Student: The target is phosphoglucomutase (alpha-D-glucose-1,6-bisphosphate-dependent) from Parvimonas sp. oral taxon 393.

Target sequence: MMVVEMAAYYKKQGKSLLEVLNDIYEEFGYYNERQISLELEGIEGQQRIGRMMEDFRENPIEEMGDISLKEIIDFKDGYLDFPKQNCLKYYLNDGSWYALRPSGTEPKIKLYIYTIGKTEQESIDKLDLIEKVCREKMNNVK

Starting minibinder: SEEEESIEILKKILLNLTRFDKAVGKPTEKQVKLLEDAFEVVEEEAKKYPDNPEIKDLTSQIKDQVNKLKSQ

This is the structural model for those sequences.
């Protein structure tokens, strides 16, 4: 049997649903997300969160393992069609990103992480790495 | 069961495409072609379980997500 005939036979057979899922993962990548809330207390907590945001603005994380910072979007002065808001977004060179958004009235800050990997585990490892680095940076701000 | 496995795979397809939409939004032409081919398989799988409301709902959501991505 010639290779051409085997390829034609293969194309005529339908794909399974599992094969479709694997094709999607291979072509689109494995995407994962995590949202973390850090809650502090009182006016002191709210002021500390403000200092965290200023530290991220002034001393951005340039590298995390093999992932490097590509672009910072600070919504404080507006961005494109988006309204002004207290939010920082960090695009990384692999297509992953994370964002920080304090609550306006509570001593609470949210960290949003979106990652892409060539495997499910790689995308999860990136979530863990970005969370760890961001938490360490926030913890260092007194 | 095969039915339960199909449900779990459909959930994973929908989840990955939803996350892609949030992270990237605009697919390449190659990605669009793959989505079209993938949805044909999803529709054929759904025909195996015509009375399963969860499969019907997941198929509808995947269709909506594919159409949204194609219109980007």
């Amino acid at each position: 049997m010639m290779v051409v005939e085997m390829a034609a036979y293969y194309k005529k057979q339908g794909k399974s649903l599992l094969e479709v899922l694997n094709d999607i993962y291979e072509e689109f990548g494995y995407y994962n997300e995590r949202q973390i809330s850090l809650e502090l207390e009182g006016i002191e907590g709210q002021q500390r969160i403000g200092r965290m945001m200023e530290d991220f603005r002034e001393n951005p994380i340039e590298e995390m393992g093999d992932i490097s910072l590509k672009e910072i979007i600070d919504f404080k002065d507006g961005y494109l069609d988006f309204p002004k808001q207290n939010c920082l977004k960090y695009y990384l060179n692999d297509g992953s990103w994370y964002a920080l958004r304090p609550s306006g009235t509570e001593p609470k800050i949210k960290l949003y992480i979106y990652t892409i990997g060539k495997t499910e585990q790689e995308s999860i490892d990136k979530l863990d790495l970005i969370e760890k680095v961001c938490r360490e940076k926030m913890n260092n701000v007194k | 069961s095969e039915e339960e496995e199909s449900i779990e795979i459909l959930k994973k397809i929908l989840l990955n495409l939803t996350r892609f939409d949030k992270a990237v939004g605009k697919p390449t032409e190659k990605q669009v072609k793959l989505l079209e081919d993938a949805f044909e398989v999803v529709e054929e799988e759904a025909k195996k379980y015509p009375d399963n409301p969860e499969i019907k709902d997941l198929t509808s959501q995947i269709k909506d997500q594919v159409n949204k991505l194609k219109s980007q």

Tutor: The structures and the effect of every sequence change are inferred from computer predictions, not measured.

Student: True or false: L17A/L35V would boost the binder's affinity.

Tutor: False; predicted affinity goes down. The binder's Leu17 only grazes target Ile24 and Phe28, and alanine loses that touch, while Val35 still meets Phe28. Despite some new contacts elsewhere, binder Asn16 and Arg19 lose hydrogen bonds, so the smaller side chains may alter how the helices sit.

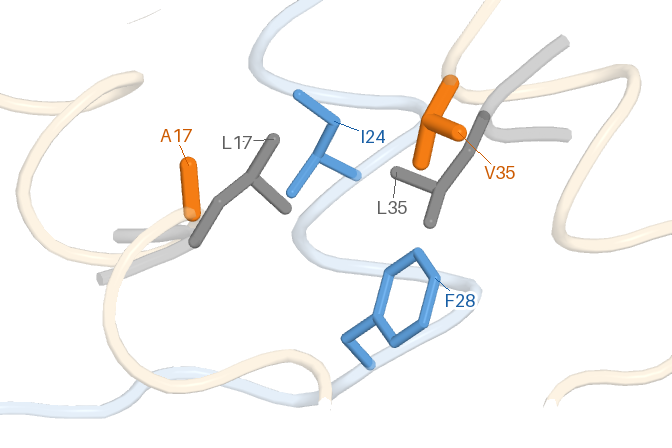
L17A/L35V near target Ile24 and Phe28, with old side chains gray, new ones orange and target residues blue. The close-ups each come from a single predicted structure, whose polar contacts are dashed; the description keeps to bonds found in a majority of the models.

Student: Should I expect V42R/E45P to boost binding?

Tutor: No, expect no change. On the binder's second helix, Arg42 reaches target Lys15, where valine merely brushed target Leu17. Pro45 rests against that leucine as glutamate did, although binder Val41 loses it. The starting design stays.

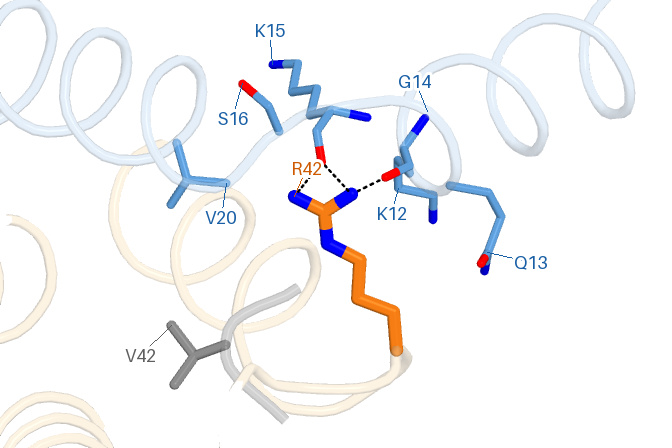
V42R near target Lys15 and Ser16, with the old binder overlaid on the new pose.

Student: Does the N16D/Q31Y mutant bind more tightly than the best design so far?

Tutor: No; predicted binding is far weaker, with no reliable pose. Binder Asn16 had hydrogen-bonded to the backbone of target Gly29 and Tyr31, and binder Gln31 lay against target Glu27 and Phe28. Aspartate cannot donate hydrogen bonds as an amide does, and tyrosine may be too bulky; either could be responsible.

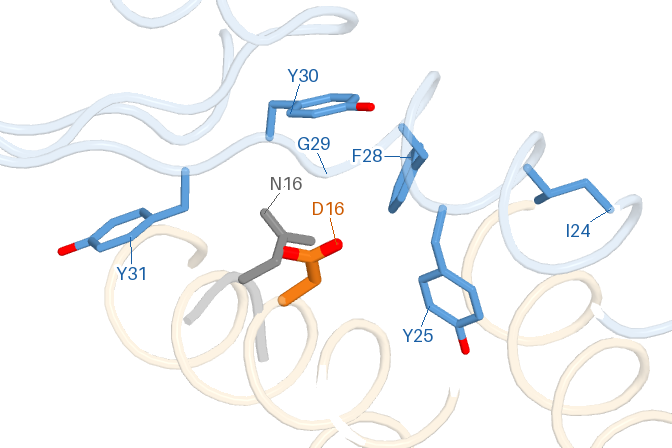
N16D beside target Tyr25, Gly29 and Tyr31.

Student: True or false: I13M/N16Q/K22R would raise affinity.

Tutor: True, predicted affinity goes up, and we keep this mutant. All three sit on the first helix. Met13 covers target Leu21 and Ile24 as isoleucine did, and Gln16 retains the backbone bond to Tyr31 but not Gly29. Arg22 stays against target Tyr114 and adds a salt bridge to Glu33. That bridge may help, but the substitutions cannot be credited separately.

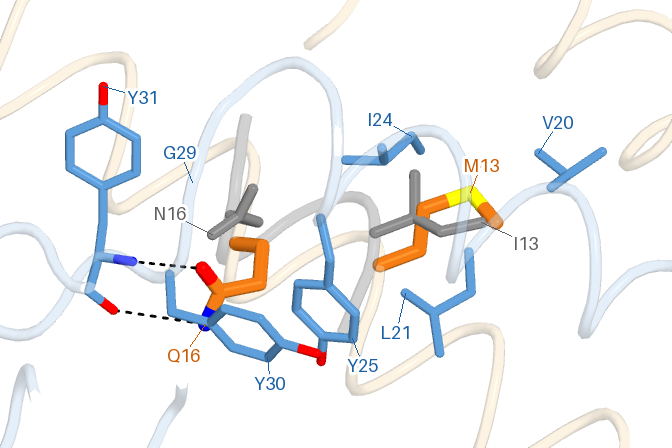
N16Q and I13M among target Leu21, Ile24, Tyr25 and Tyr31.

Student: Should I expect V24G/D37F to improve binding?

Tutor: Yes, a boost is likely, so both carry forward. Gly24, in the binder's loop, gives up valine's contact with target Tyr31. But where Asp37 made no lasting contact, phenylalanine meets target Tyr9, Gln13, Lys15 and Val20. Covering that surface with a greasy ring plausibly outweighs the loss.

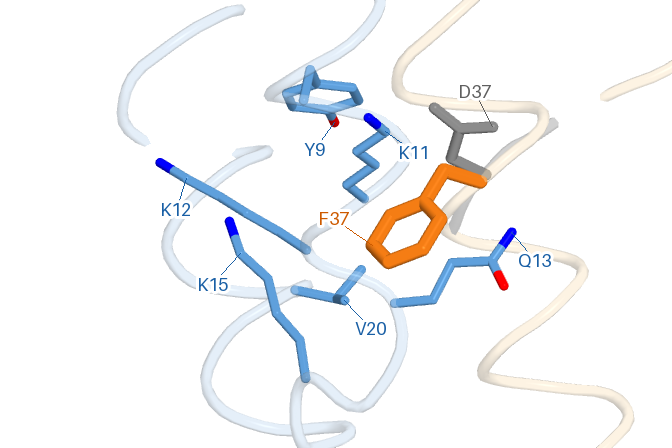
D37F beside target Tyr9, Gln13, Lys15 and Val20.

Student: Does F20P/A38R bind more tightly than the best design so far?

Tutor: No; modelled binding is much weaker, and no dependable pose emerges. Binder Phe20 had packed against target Phe28 and Tyr31; proline removes that ring and tends to disrupt helices. Binder Ala38 sat just off target Val20 and Ile24, where a long, charged arginine may not fit.

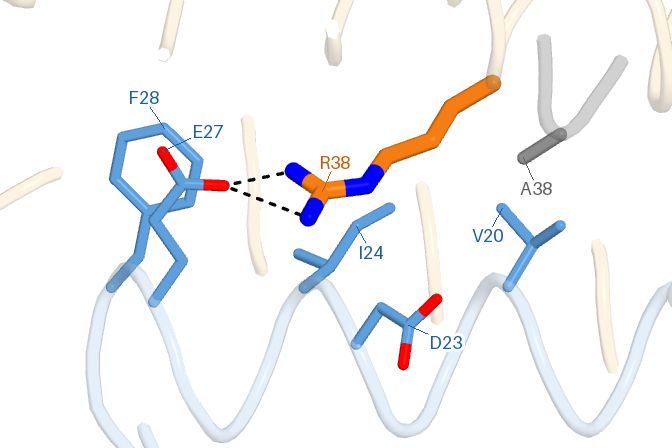
A38R near target Val20 and Ile24.

Student: True or false: A23R/K33R would increase affinity.

Tutor: False; predicted affinity drops sharply. Binder Ala23 nestled against target Tyr31 and Tyr114, its backbone hydrogen-bonded to Trp97. Arginine loses that bond and only skims Tyr31 and Ile116. Binder position 33 hardly reaches the target either way, making position 23 the likelier cause.

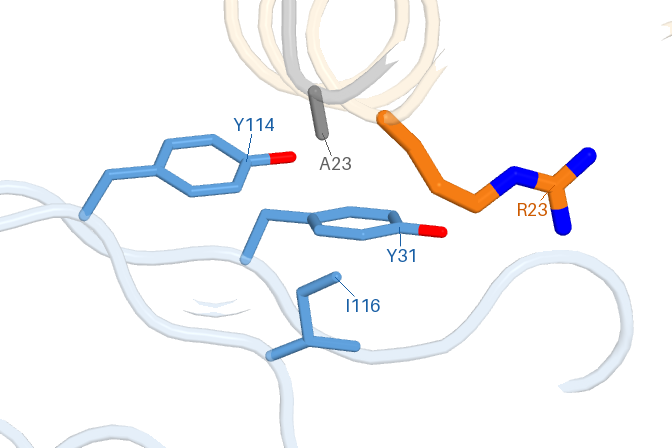
A23R near target Tyr31, Tyr114 and Ile116, with the old binder overlaid on the new pose.

Student: Should I expect M13K/K30I to strengthen binding?

Tutor: No, expect a steep decline, with no trustworthy pose. Lys13 would bring a charge to the hydrophobic target Leu21 and Ile24, which methionine covered. Ile30 cannot form lysine's salt bridge with target Glu27. Both look like chemical mismatches.

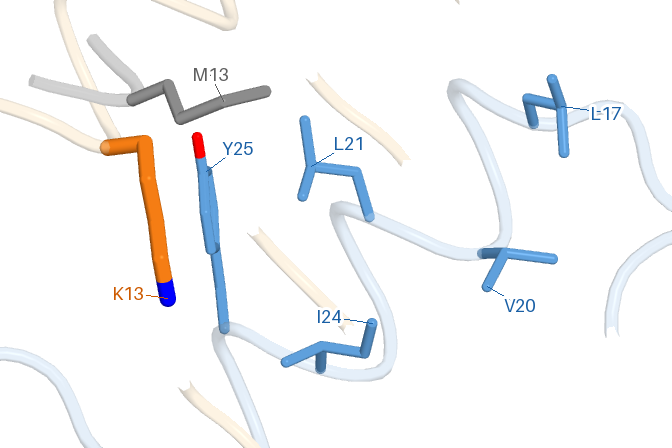
M13K facing target Leu21 and Ile24.

Student: Is S6A/Q16W a tighter binder than the best design so far?

Tutor: Yes, it is predicted to bind more tightly, and it takes over. Binder position 6 only brushes target Leu17, before and after. Gln16 touched target Tyr25 and bonded to the Tyr31 backbone; tryptophan spreads across Ile24, Tyr25, Phe28 and Tyr31 and bonds to the Gly29 backbone. A broad ring with a hydrogen-bond donor seems well suited here. Binder Arg19 also gains a salt bridge to target Glu120, and binder Gln31 now hydrogen-bonds to the side chain of target Glu27.

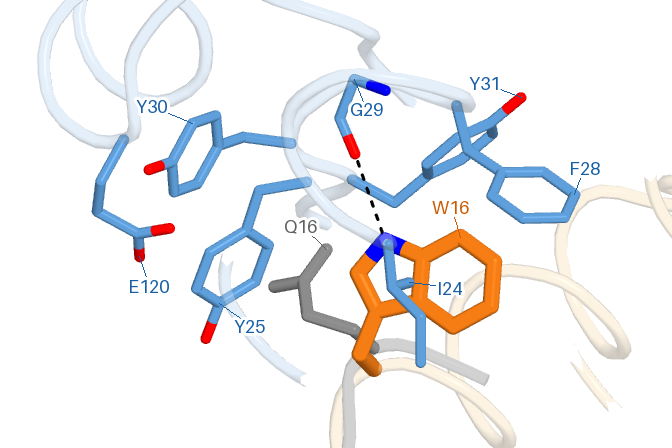
Q16W among target Ile24, Tyr25, Phe28, Gly29 and Tyr31.

Student: True or false: F37Q/V41R would boost affinity.

Tutor: False; predicted affinity stays level, so we keep the previous design. Gln37 loses the ring's contacts with target Lys15 and Val20. Arg41 leaves target Leu17 but touches both of those residues and hydrogen-bonds to the Lys15 backbone, perhaps compensating.

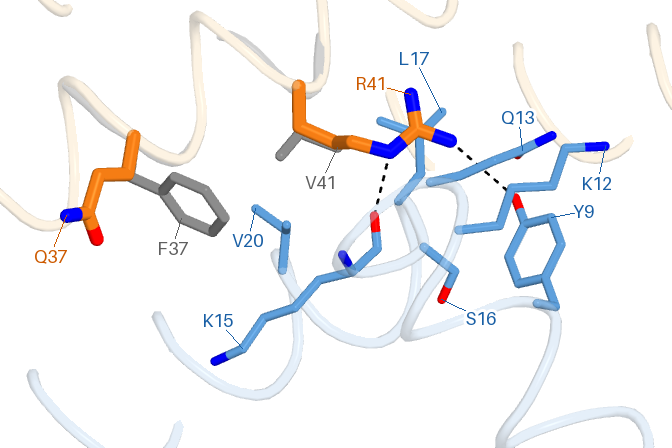
V41R and F37Q near target Lys15, Leu17 and Val20.

Student: Should I expect R22F/V42I to help?

Tutor: No, expect a large decline, with no convincing pose. Binder Arg22 lay against target Tyr114 and paired with Glu33, a salt bridge phenylalanine cannot make. Binder Val42 scarcely touched the target and tolerated arginine earlier, so I suspect R22F.

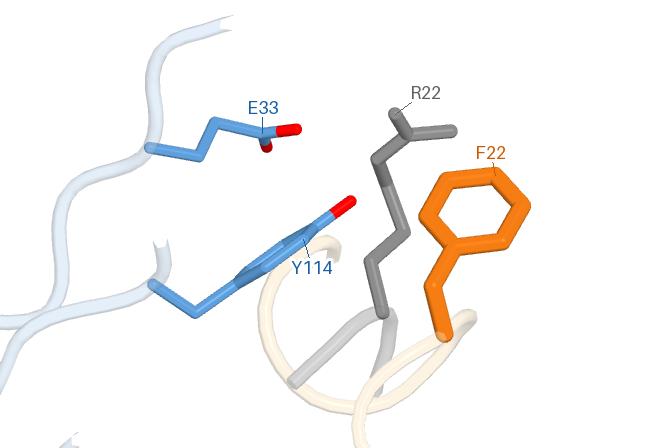
R22F near target Glu33 and Tyr114, with the mutant overlaid on the earlier design's pose.

Student: Does I9F/Q31H/L34K bind more tightly than the best design so far?

Tutor: No; predicted binding is far weaker. Binder Phe9 keeps target Leu17 and Leu21, trading Leu18 for Val20. His31 loses glutamine's hydrogen bond to target Glu27. Lys34 abandons leucine's packing on target Asp23, Ile24 and Glu27, touching Phe28 instead and coming near the like charge of Lys15. The damage may be shared.

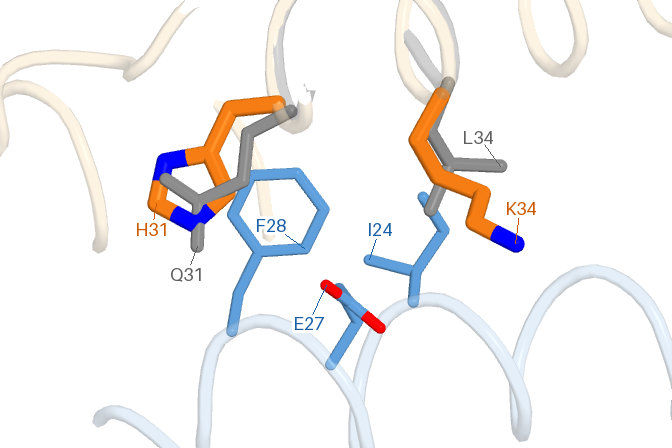
L34K and Q31H near target Ile24, Glu27 and Phe28, with the old binder overlaid on the new pose.

Student: True or false: R19F/L35A/V42Q would improve affinity.

Tutor: False; computed affinity falls steeply, and the pose is uncertain. Binder Arg19 had hydrogen-bonded to target Asn32 and the Tyr31 backbone and paired with Glu120, none of which phenylalanine can do. Ala35 is probably too short to replace leucine against target Ile24 and Phe28. Binder position 42, being peripheral, likely matters less.

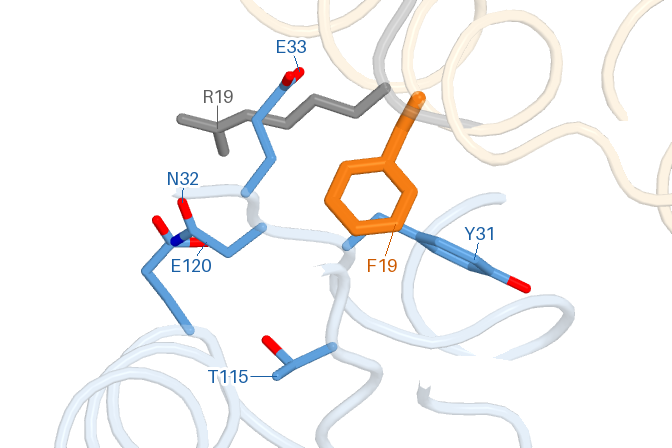
R19F near target Tyr31, Asn32 and Glu120, with the mutant overlaid on the earlier design's pose.

Student: Should I expect Q31F/V41E to boost binding?

Tutor: No, expect a major decline. Binder Phe31 still touches target Phe28 but loses Glu27, hydrogen bond included. Glu41 keeps target Val20 but not Leu17, and an acid may be unwelcome beside these nonpolar residues. Binder Phe20 also slips off target Phe28.

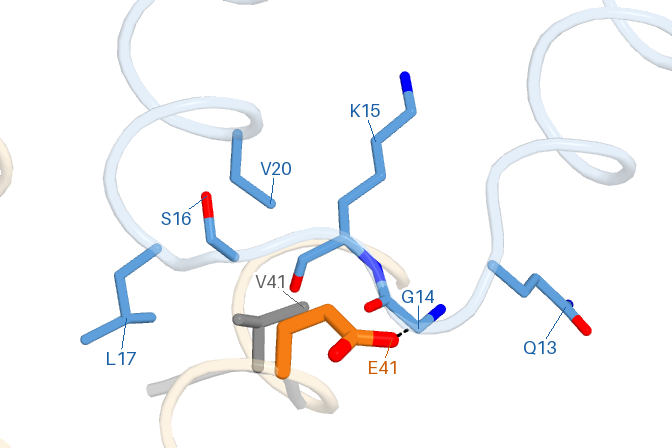
V41E near target Lys15, Leu17 and Val20.

Student: Does A23W/V41D bind more tightly than the best design so far?

Tutor: No; predicted binding is weaker. Binder Trp23 keeps alanine's contacts and adds target Gly95 and Ile116, with a hydrogen bond to the Gly95 backbone. However, Asp41 loses target Leu17, binder Arg22 leaves target Tyr114, and binder Leu34 leaves target Asp23 and Ile24. Arg41 also lost Leu17 without a net penalty, so the acid's charge or the tryptophan's bulk seems a likelier explanation.

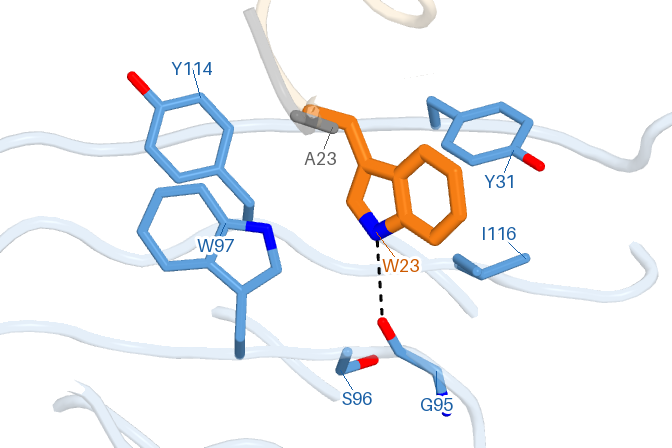
A23W among target Tyr31, Gly95, Trp97, Tyr114 and Ile116.

Student: True or false: F20V/Q31I would raise affinity.

Tutor: False; predicted affinity goes down a long way. Binder Val20 still touches target Tyr31 but no longer Phe28, while Ile31 keeps Phe28 and loses Glu27. Every replacement of binder Gln31 accompanies a large drop, suggesting its amide matters, though it never changes alone.

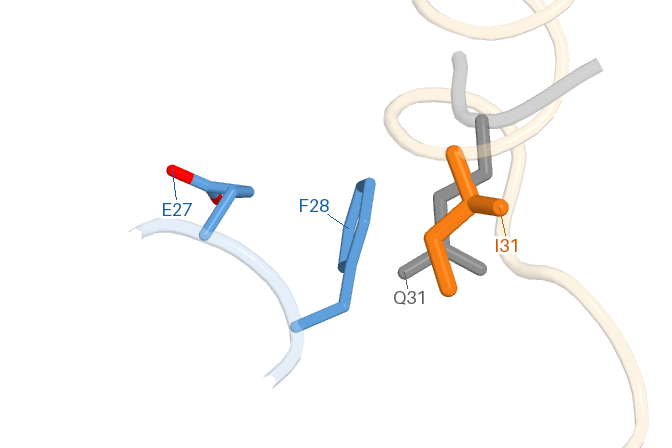
Q31I beside target Glu27 and Phe28.

Student: Which design comes out best overall?

Tutor: The one combining S6A/I13M/N16W/K22R/V24G/D37F. It has a confidently modelled interface and is predicted to bind far better than the start.

Final sequence: SEEEEAIEILKKMLLWLTRFDRAGGKPTEKQVKLLEFAFEVVEEEAKKYPDNPEIKDLTSQIKDQVNKLKSQ

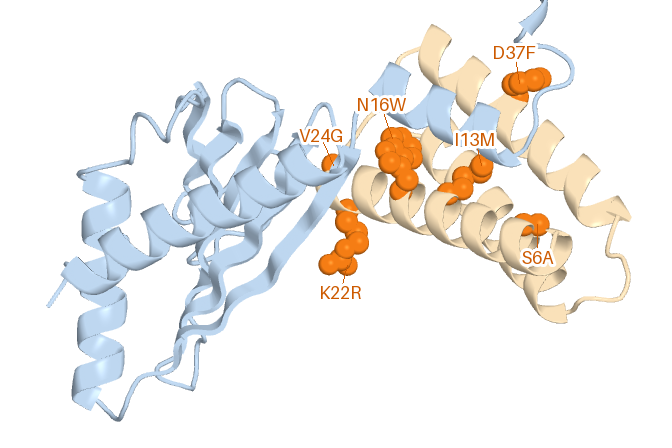
The final complex, with the target pale blue, the binder pale orange and side chains that differ from the start as orange spheres.

Student: What does this target want from a binder?

Tutor: The predictions favor two helices covering its hydrophobic stretch from Leu17 to Tyr31. On the first, binder Ile9, Leu10 and Met13 supply nonpolar side chains for the target's leucines, while Trp16 and Phe20 set large rings against target Phe28 and Tyr31. On the second, binder Leu34 and Leu35 cover target Ile24. Binder Phe37 and Val41 cover target Val20, although glutamine and arginine together do about as well there.

Around that core, they favor polar partners for the target's glutamates: binder Arg19 for Glu120, Arg22 for Glu33, and Lys30 and Gln31 for Glu27. Small alanines suit binder positions 23 and 38, while 42 and 45 look more forgiving.

Since the substitutions come in groups, the cautions are inferences: avoid charges at binder positions 13, 34 and 38, acids at 16 and 41, arginine at 23, proline or a smaller side chain at 20, a shorter one at 35, and greasy replacements for the residues that pair with the target's glutamates.